Mutating an antibody Fv against adenosylmethionine decarboxylase

Target, an archaeal adenosylmethionine decarboxylase: MNGQHFILDAVCGTEERAKLDDEKLMQKVLSELPDVIKMNKLAAPFIVRGAEHNPGLTGVAIIETSNIVLHTFTETGKFSLDIFSVRQIDEEKVLEYMREKFNFKILRRNMFERL

Starting Fv (H: heavy, L: light, each numbered sequentially; target residues carry no prefix): VH: QVQLVQSGAEVKKPGASVKVSCKASGYTITAYLLSWVRQAPGQGLEWMGVIIGPDYTFYAQKLQGRVTMTTDTSTSTAYMELRSLRSDDTAVYYCARDDGLSLAVWGQGTTVTVSS VL: DIQMTQSPSSLSASVGDRVTITCRASEDIYNYLSWYQQKPGKAPKLLIYAASKLQTGVPSRFSGSGSGTDFTLTISSLQPEDFATYYCQQSYSLDTFGQGTKLEIK

Folding the sequences together gives this model.
């Protein structure tokens, strides 16, 4: 089995939009998700605040031969999660983890094979 | 007081278009999602689509290509336009404020009748 | 698409009865399930969200239970104003409604 790319686009419940701007929560998510997908971290997550015109956070987990990217859009309550792994991704465990951190409606999800 | 007030009833011929308005008061219209739901006579509720913020939309698959949902933030009004109308588009059309979990606030409904 | 199937399609009951209506999802939707009441000529009214949480202003005789794929709306003691059509709705993914359950007198 080659690697995979999981894409999740979602919108949080209105009461939870503040979580999408919480840098400590994003750091926690990006520090813990590598364990969920059974990959070794290479560095602490990098988290950057977006421009004033597009408020939100972008965070990257750099993991062995792989990565996790989380973008949040605080004005709309949307987030996009991208996971590239050289291994098979357990989609159900990723969703279970994200549901522990956020209430959200799934807008789109896809799983692609990667070389 | 949160309220959604919709435009009045419309009678259309097959092939025409209809544009229903939904004016929001008591909150900032882009702060919540706004869903559109229709109900044919004697039938159940059918979700049509959602607009998130000013211009991010997702539509029900069967309506893709025929529906457009927009928001005019300056007038606090959302619009749903349905094109290439057919007789089975005869329904009551509702807008509803969507907090991502449920639809707690509904417009009064707009009856659209499509007949030859 | 997540399909929502309600049961029964209709039922008759008397004032004071305990009534249950069920809703089944075609896949696991956790607790992302809402219940609505609709009277003829009126917009739907939210009763229950997150499977079991009572919306503000809704009488406590209404309750919701379930998670995953099987959900139940219960009216503990039916009142005259409760005769209506009831819909479940999932919000786990892009919304879908059940087909409705018509609750009639007698």
């Amino acid at each position: 089995m080659n690697g995979q790319h999981f894409i999740l686009d979602a919108v949080c419940g209105t009461e939870e939009r503040a979580k999408l701007d919480d840098e400590k929560l994003m750091q926690k998510v990006l520090s813990e998700l590598p364990d969920v997908i059974k990959m070794n971290k290479l560095a602490a997550p990098f988290i950057v605040r977006g421009a004033e015109h597009n408020p939100g956070l972008t965070g990257v987990a750099i993991i062995e031969t792989s990565n996790i990217v989380l973008h949040t859009f605080t004005e709309t309550g949307k987030f996009s999660l991208d996971i590239f792994s050289v291994r098979q991704i357990d989609e159900e465990k990723v969703l279970e983890y994200m549901r522990e951190k956020f209430n959200f409606k799934i807008l789109r999800r896809n799983m692609f094979e990667r070389l | 007081q949160v309220q959604l007030v919709q435009s009045g009833a419309e009678v259309k011929k097959p092939g025409a278009s209809v544009k229903v308005s939904c004016k929001a008061s008591g909150y900032t219209i882009t702060a919540y999602l706004l869903s559109w739901v229709r109900q044919a006579p004697g039938q159940g509720l059918e979700w049509m689509g959602v607009i998130i913020g000013p211009d991010y939309t997702f539509y029900a698959q069967k309506l893709q290509g025929r529906v457009t949902m927009t928001t005019d933030t300056s007038t606090s009004t959302a619009y749903m336009e349905l094109r290439s109308l057919r007789s089975d588009d005869t329904a009551v059309y509702y807008c509803a404020r969507d907090d991502g979990l449920s639809l707690a606030v509904w417009g009064q409904g707009t009856t659209v009748t499509v007949s030859s | 698409d997540i399909q929502m199937t309600q049961s029964p399609s209709s039922l008759s009951a008397s004032v004071g009865d305990r009534v249950t209506i069920t809703c089944r999802a075609s896949e696991d939707i956790y607790n992302y399930l809402s219940w609505y009441q609709q009277k003829p000529g009126k917009a739907p009214k939210l009763l229950i969200y997150a499977a079991s949480k009572l919306q503000t202003g809704v009488p406590s005789r209404f309750s919701g239970s379930g998670s995953g794929t099987d959900f139940t709306l219960t009216i503990s003691s039916l009142q005259p104003e409760d005769f209506a059509t009831y819909y479940c709705q999932q919000s786990y993914s892009l919304d879908t409604f059940g087909q409705g359950t018509k609750l009639e007198i007698k």

All structures and binding effects here are computed predictions, not measurements.

1. H:Y56D replaces a CDR-H2 tyrosine that rests against K78. With this mutation, the modelled complex seems far more tightly bound, and it becomes the baseline. The aspartate forms a salt bridge with K78, which apparently suits the lysine better than a ring does, even though H:D98 loses its bridge to K105.

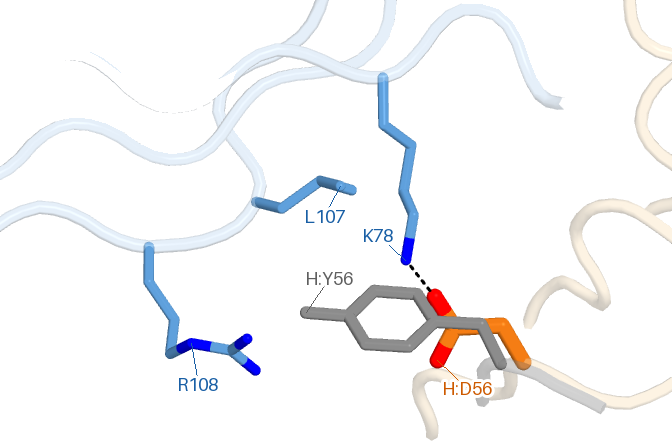
H:Y56D beside K78, L107 and R108, with the old side chain gray, the new one orange and target residues blue. Each close-up shows one of several predicted models, with close polar atoms joined by dashes; a bond that most other predictions lack is treated as absent in the text.

2. L:S93A removes the hydroxyl from a CDR-L3 serine lying against I106. The predicted interface is likely better than the baseline's, and the mutation is kept. Alanine only grazes K105 and I106, so the contacts do not explain the gain.

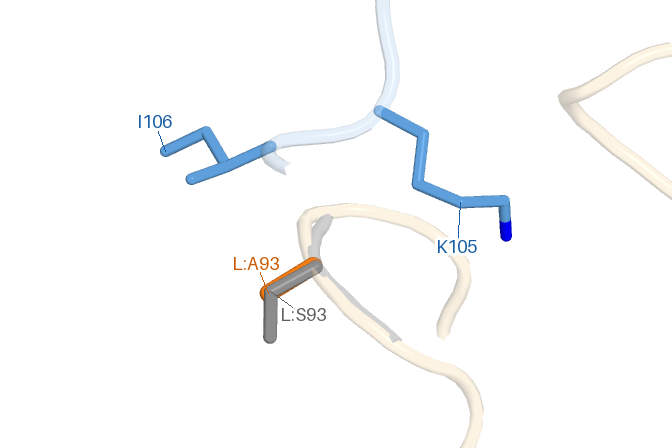
L:S93A beside K105 and I106.

3. H:L101Y enlarges a CDR-H3 leucine that touches G13 and N103. For predicted binding, the change is about neutral, and the baseline stands. Tyrosine hydrogen-bonds to E16 and the backbones of G13 and N103, and reaches F104. H:D99 loses a hydrogen bond to T14, perhaps offsetting these additions.

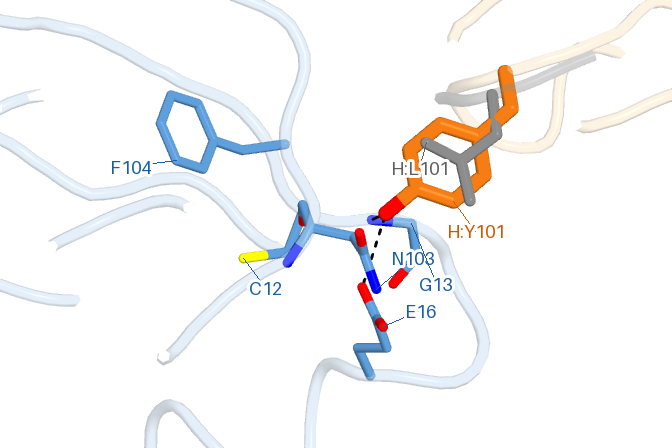
H:L101Y among C12, G13, E16, N103 and F104.

4. H:G100A and H:A104G alter CDR-H3, where the glycine skims K105 and the alanine has no lasting target contact. This variant's predicted affinity is higher than the baseline's, and both mutations carry forward. H:A100 sits against V11 and makes a backbone hydrogen bond to K105, while H:G104 stays off the target. The new methyl plausibly fills a small gap, though neither mutation is tested alone.

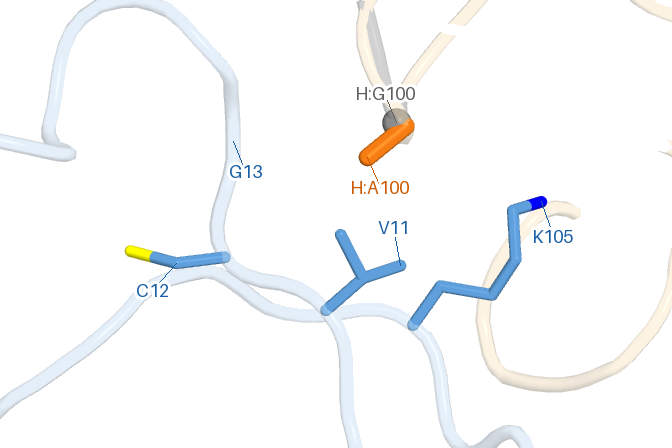
H:G100A beside V11, C12, G13 and K105.

5. H:Y32V and H:D56A replace a CDR-H1 ring lying on T14 and the aspartate paired with K78. Built into the baseline, they loosen modelled binding and are dropped. Valine only brushes R17, alanine scarcely reaches K78, and H:D99 loses its hydrogen bonds to T14. Either the missing salt bridge or the disturbance around T14 could be responsible.

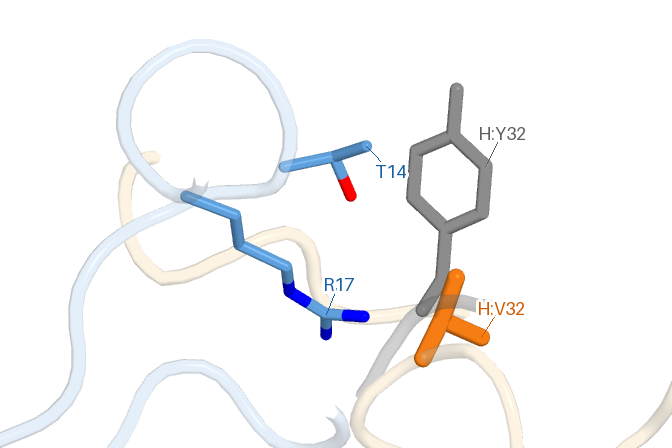
H:Y32V beside T14 and R17.

6. H:A31E changes a CDR-H1 alanine whose backbone hydrogen-bonds to R17. With glutamate, the modelled complex seems about as tightly bound, so alanine stays. The backbone bond persists and no salt bridge forms, suggesting that the added charge goes unused.

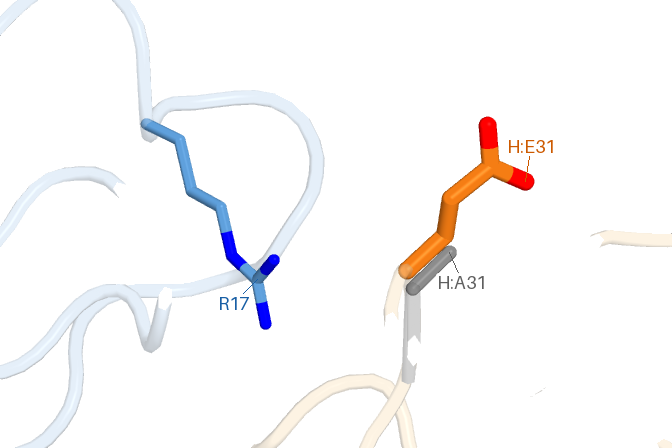
H:A31E beside R17.

7. H:F58Y adds a hydroxyl to a CDR-H2 ring that lies against L107 and R108. The computed interface is likely on a par with the baseline's, and the mutation is not kept. Tyrosine retains L107 and hydrogen-bonds to K78 but gives up R108, apparently an even trade.

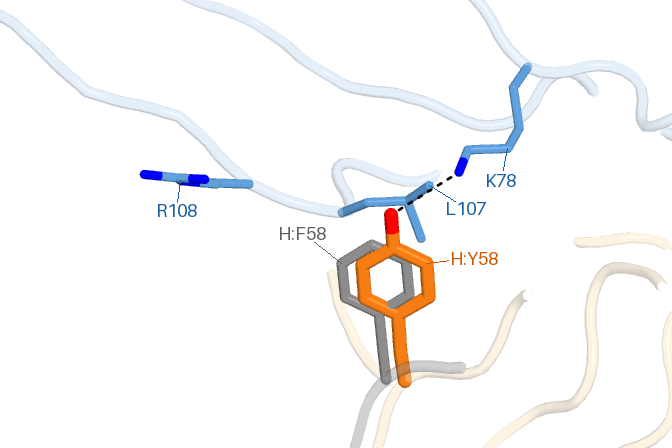
H:F58Y beside K78, L107 and R108.

8. L:L94Y replaces a CDR-L3 leucine that touches L107 and pairs backbone to backbone with I106. For predicted binding, it is highly detrimental and is rejected. Tyrosine keeps both contacts and adds V11 and K105, but H:A31 loses R17, and H:Y32 and H:D99 each lose a contact with T14. The bulkier ring may push the heavy-chain loops out of position.

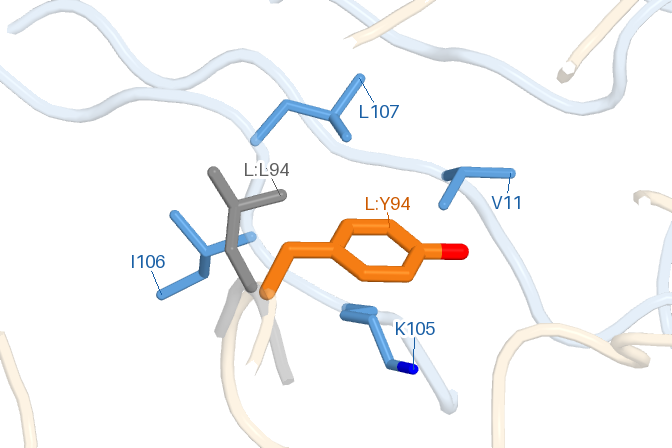
L:L94Y among V11, K105, I106 and L107.

9. H:L101P and L:Y32M replace the leucine on G13 and N103 and a CDR-L1 tyrosine that both packs against and hydrogen-bonds to R99 and N103. Expected affinity is lower, so the baseline stands. Proline has no stable target contact, methionine makes only glancing ones, and H:A100 loses its bond to K105. The cost may come from the missing tyrosine, from proline constraining CDR-H3, or both.

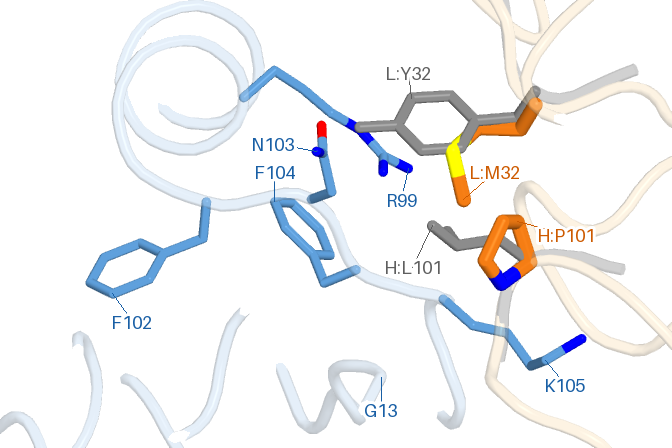
L:Y32M and H:L101P with G13, R99, F102, N103, F104 and K105.

10. H:A31Q again changes the alanine whose backbone bonds to R17. Placed in the baseline, it roughly preserves predicted binding and is not adopted. Glutamine merely skims T14 and R17, and the backbone bond disappears, suggesting that this bond contributes little.

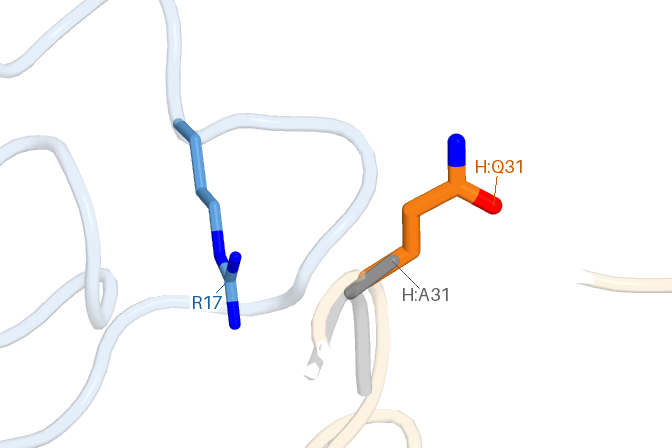
H:A31Q beside R17.

11. L:Y30S removes a CDR-L1 ring that leans on R99. With serine, the computed complex seems about as tightly bound, and the baseline is unchanged. Serine makes no lasting contact, while L:Y32 gains a hydrogen bond to the F104 backbone. The ring is either dispensable or compensated for.

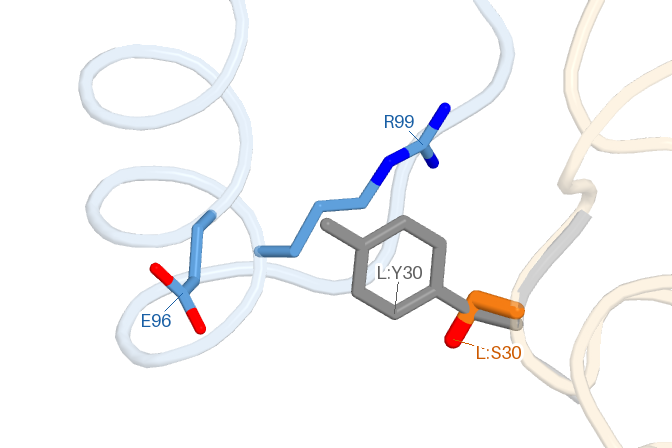
L:Y30S beside E96 and R99.

12. H:L101I moves the branch point of the side chain touching G13 and N103. The predicted interface likely matches the baseline's, so leucine stays. Isoleucine retains only G13, and H:A100 loses its bond to K105. Neither lost contact appears essential.

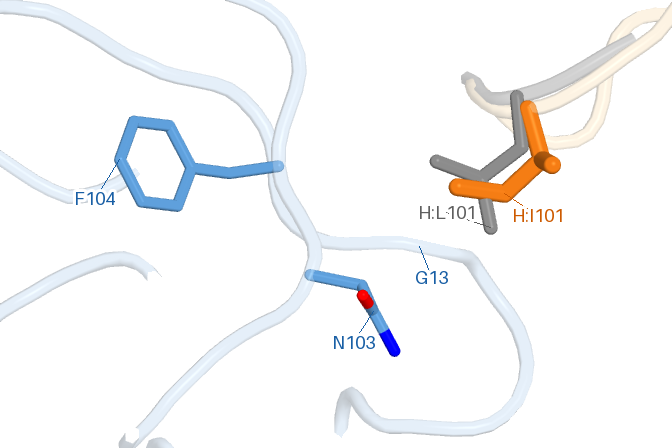
H:L101I beside G13, N103 and F104.

13. H:D99E and L:Y30R change a CDR-H3 aspartate whose backbone bonds to T14 and the tyrosine on R99. As far as modelled binding goes, the pair is about neutral and is set aside. Glutamate keeps the backbone pairing with T14, and arginine still lies against R99. L:E27 loses its salt bridge to R109, possibly balanced by new contacts elsewhere with T76 and F104.

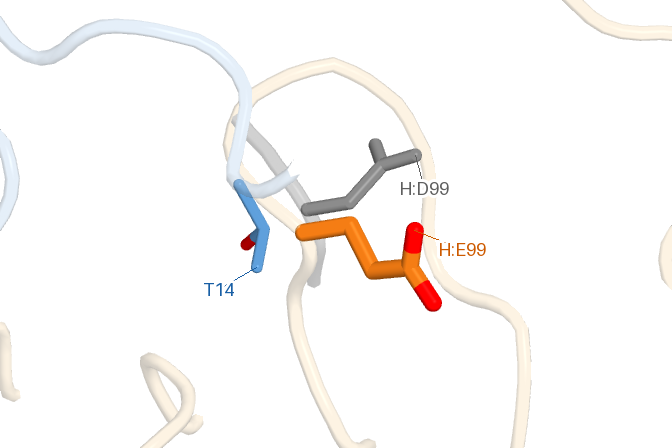
H:D99E beside T14.

14. H:A100Y puts a ring in place of the alanine that touches V11 and bonds to K105. Predicted affinity is far lower than the baseline's, and the variant is discarded. Tyrosine spreads over C12, G13, N103, F104 and K105, while H:A31 loses R17, H:Y32 loses T14, and H:D99 loses its backbone pairing with T14. The ring is probably too large for the site and props its neighbours away.

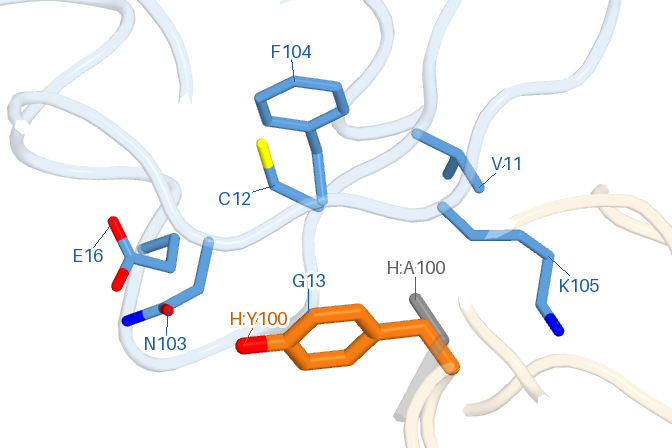
H:A100Y among V11, C12, G13, E16, N103, F104 and K105.

15. H:D56E lengthens the acid paired with K78. Introduced into the baseline, it leaves computed binding about the same, and aspartate is retained. Glutamate keeps both the packing and the salt bridge, so charge seems to matter more here than length.

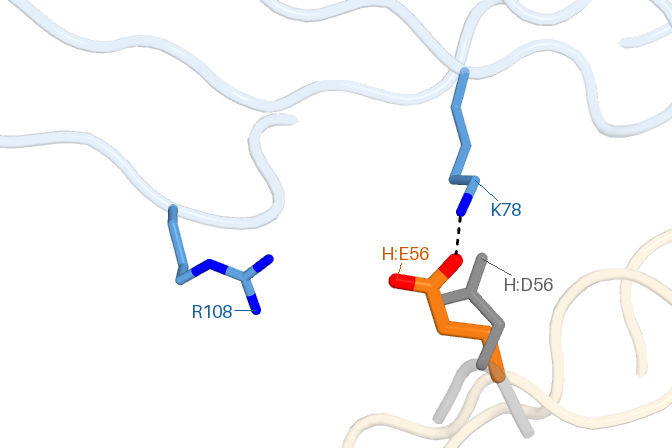
H:D56E beside K78 and R108.

16. H:L101G and L:Y32F remove the side chain on G13 and N103 and the hydroxyl of the tyrosine bonded to R99 and N103. With both, the modelled complex seems much more loosely bound, and neither is kept. The Fv shifts on the target: phenylalanine touches R99, F104 and I106 without hydrogen bonds, glycine hardly meets K105, and H:D99 loses its backbone pairing with T14. Lost polar anchoring and a more flexible CDR-H3 may both contribute.

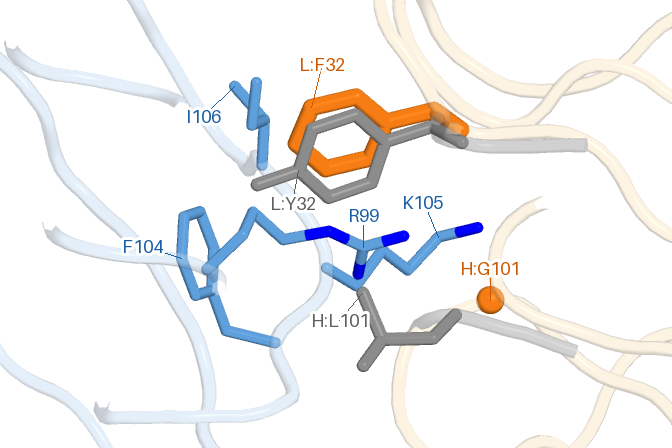
L:Y32F and H:L101G with R99, F104, K105 and I106, the old binder overlaid on the new pose.

17. H:A31N and L:A93R replace the alanine bonded to R17 and the alanine grazing K105 and I106. The predicted interface is likely far worse than the baseline's, and the pair is rejected. Asparagine only brushes T14 and R17, while arginine meets I106 but brings its positive charge near R109. Repulsion is the likelier cause, since position H:31 tolerates other substitutions, but this step does not isolate it.

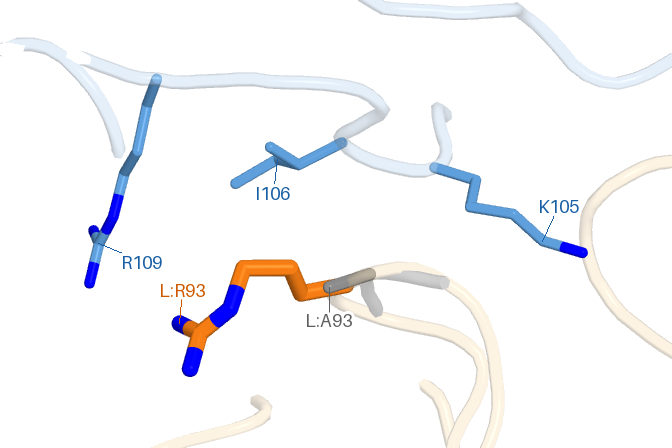
L:A93R beside K105, I106 and R109.

The best design is the baseline from step 4, which carries H:Y56D, L:S93A, H:G100A and H:A104G and is predicted to bind far better than the starting Fv.

Final sequence: VH: QVQLVQSGAEVKKPGASVKVSCKASGYTITAYLLSWVRQAPGQGLEWMGVIIGPDDTFYAQKLQGRVTMTTDTSTSTAYMELRSLRSDDTAVYYCARDDALSLGVWGQGTTVTVSS VL: DIQMTQSPSSLSASVGDRVTITCRASEDIYNYLSWYQQKPGKAPKLLIYAASKLQTGVPSRFSGSGSGTDFTLTISSLQPEDFATYYCQQSYALDTFGQGTKLEIK

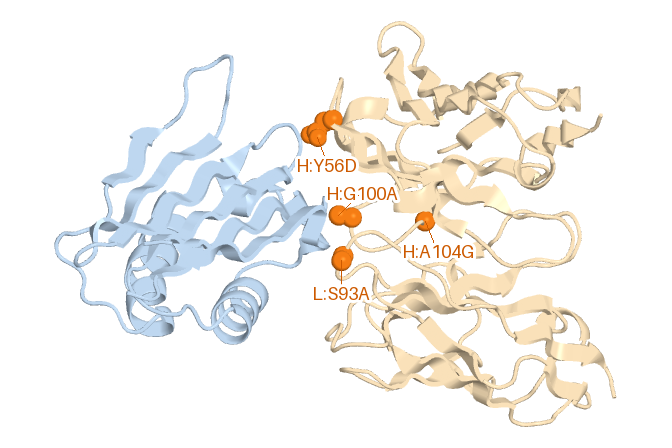
The final complex, with the target pale blue, the binder pale orange and side chains that differ from the start as orange spheres.

Against this target, the predictions most clearly favor an acid at H:56, either aspartate or glutamate, to pair with K78. They also favor compact side chains along the target's strands: alanine at H:100 against V11 (introduced together with H:G104), alanine at L:93 near I106, and leucine at L:94 against L107.

Tyrosine seems worth keeping at L:32, bonded to R99 and N103, and at H:32, against T14, although the evidence for each comes from paired mutations. The modelled interface also rests on backbone pairing, of H:D99 with T14 and of L:Y92 and L:L94 with I106. Hydrophobic H:L33 and H:I52 cover V11 and L107, and acidic L:D95 and L:E27 meet K105 and R109, but these four positions are never varied. There is some latitude at H:31, H:58 and L:30, and H:101 accepts leucine, isoleucine or tyrosine.

The predictions disfavor tyrosine at H:100 or L:94, where extra local contacts come with losses around T14 and R17. Less certainly, they argue against a positive charge at L:93 near R109, and against proline or glycine at H:101.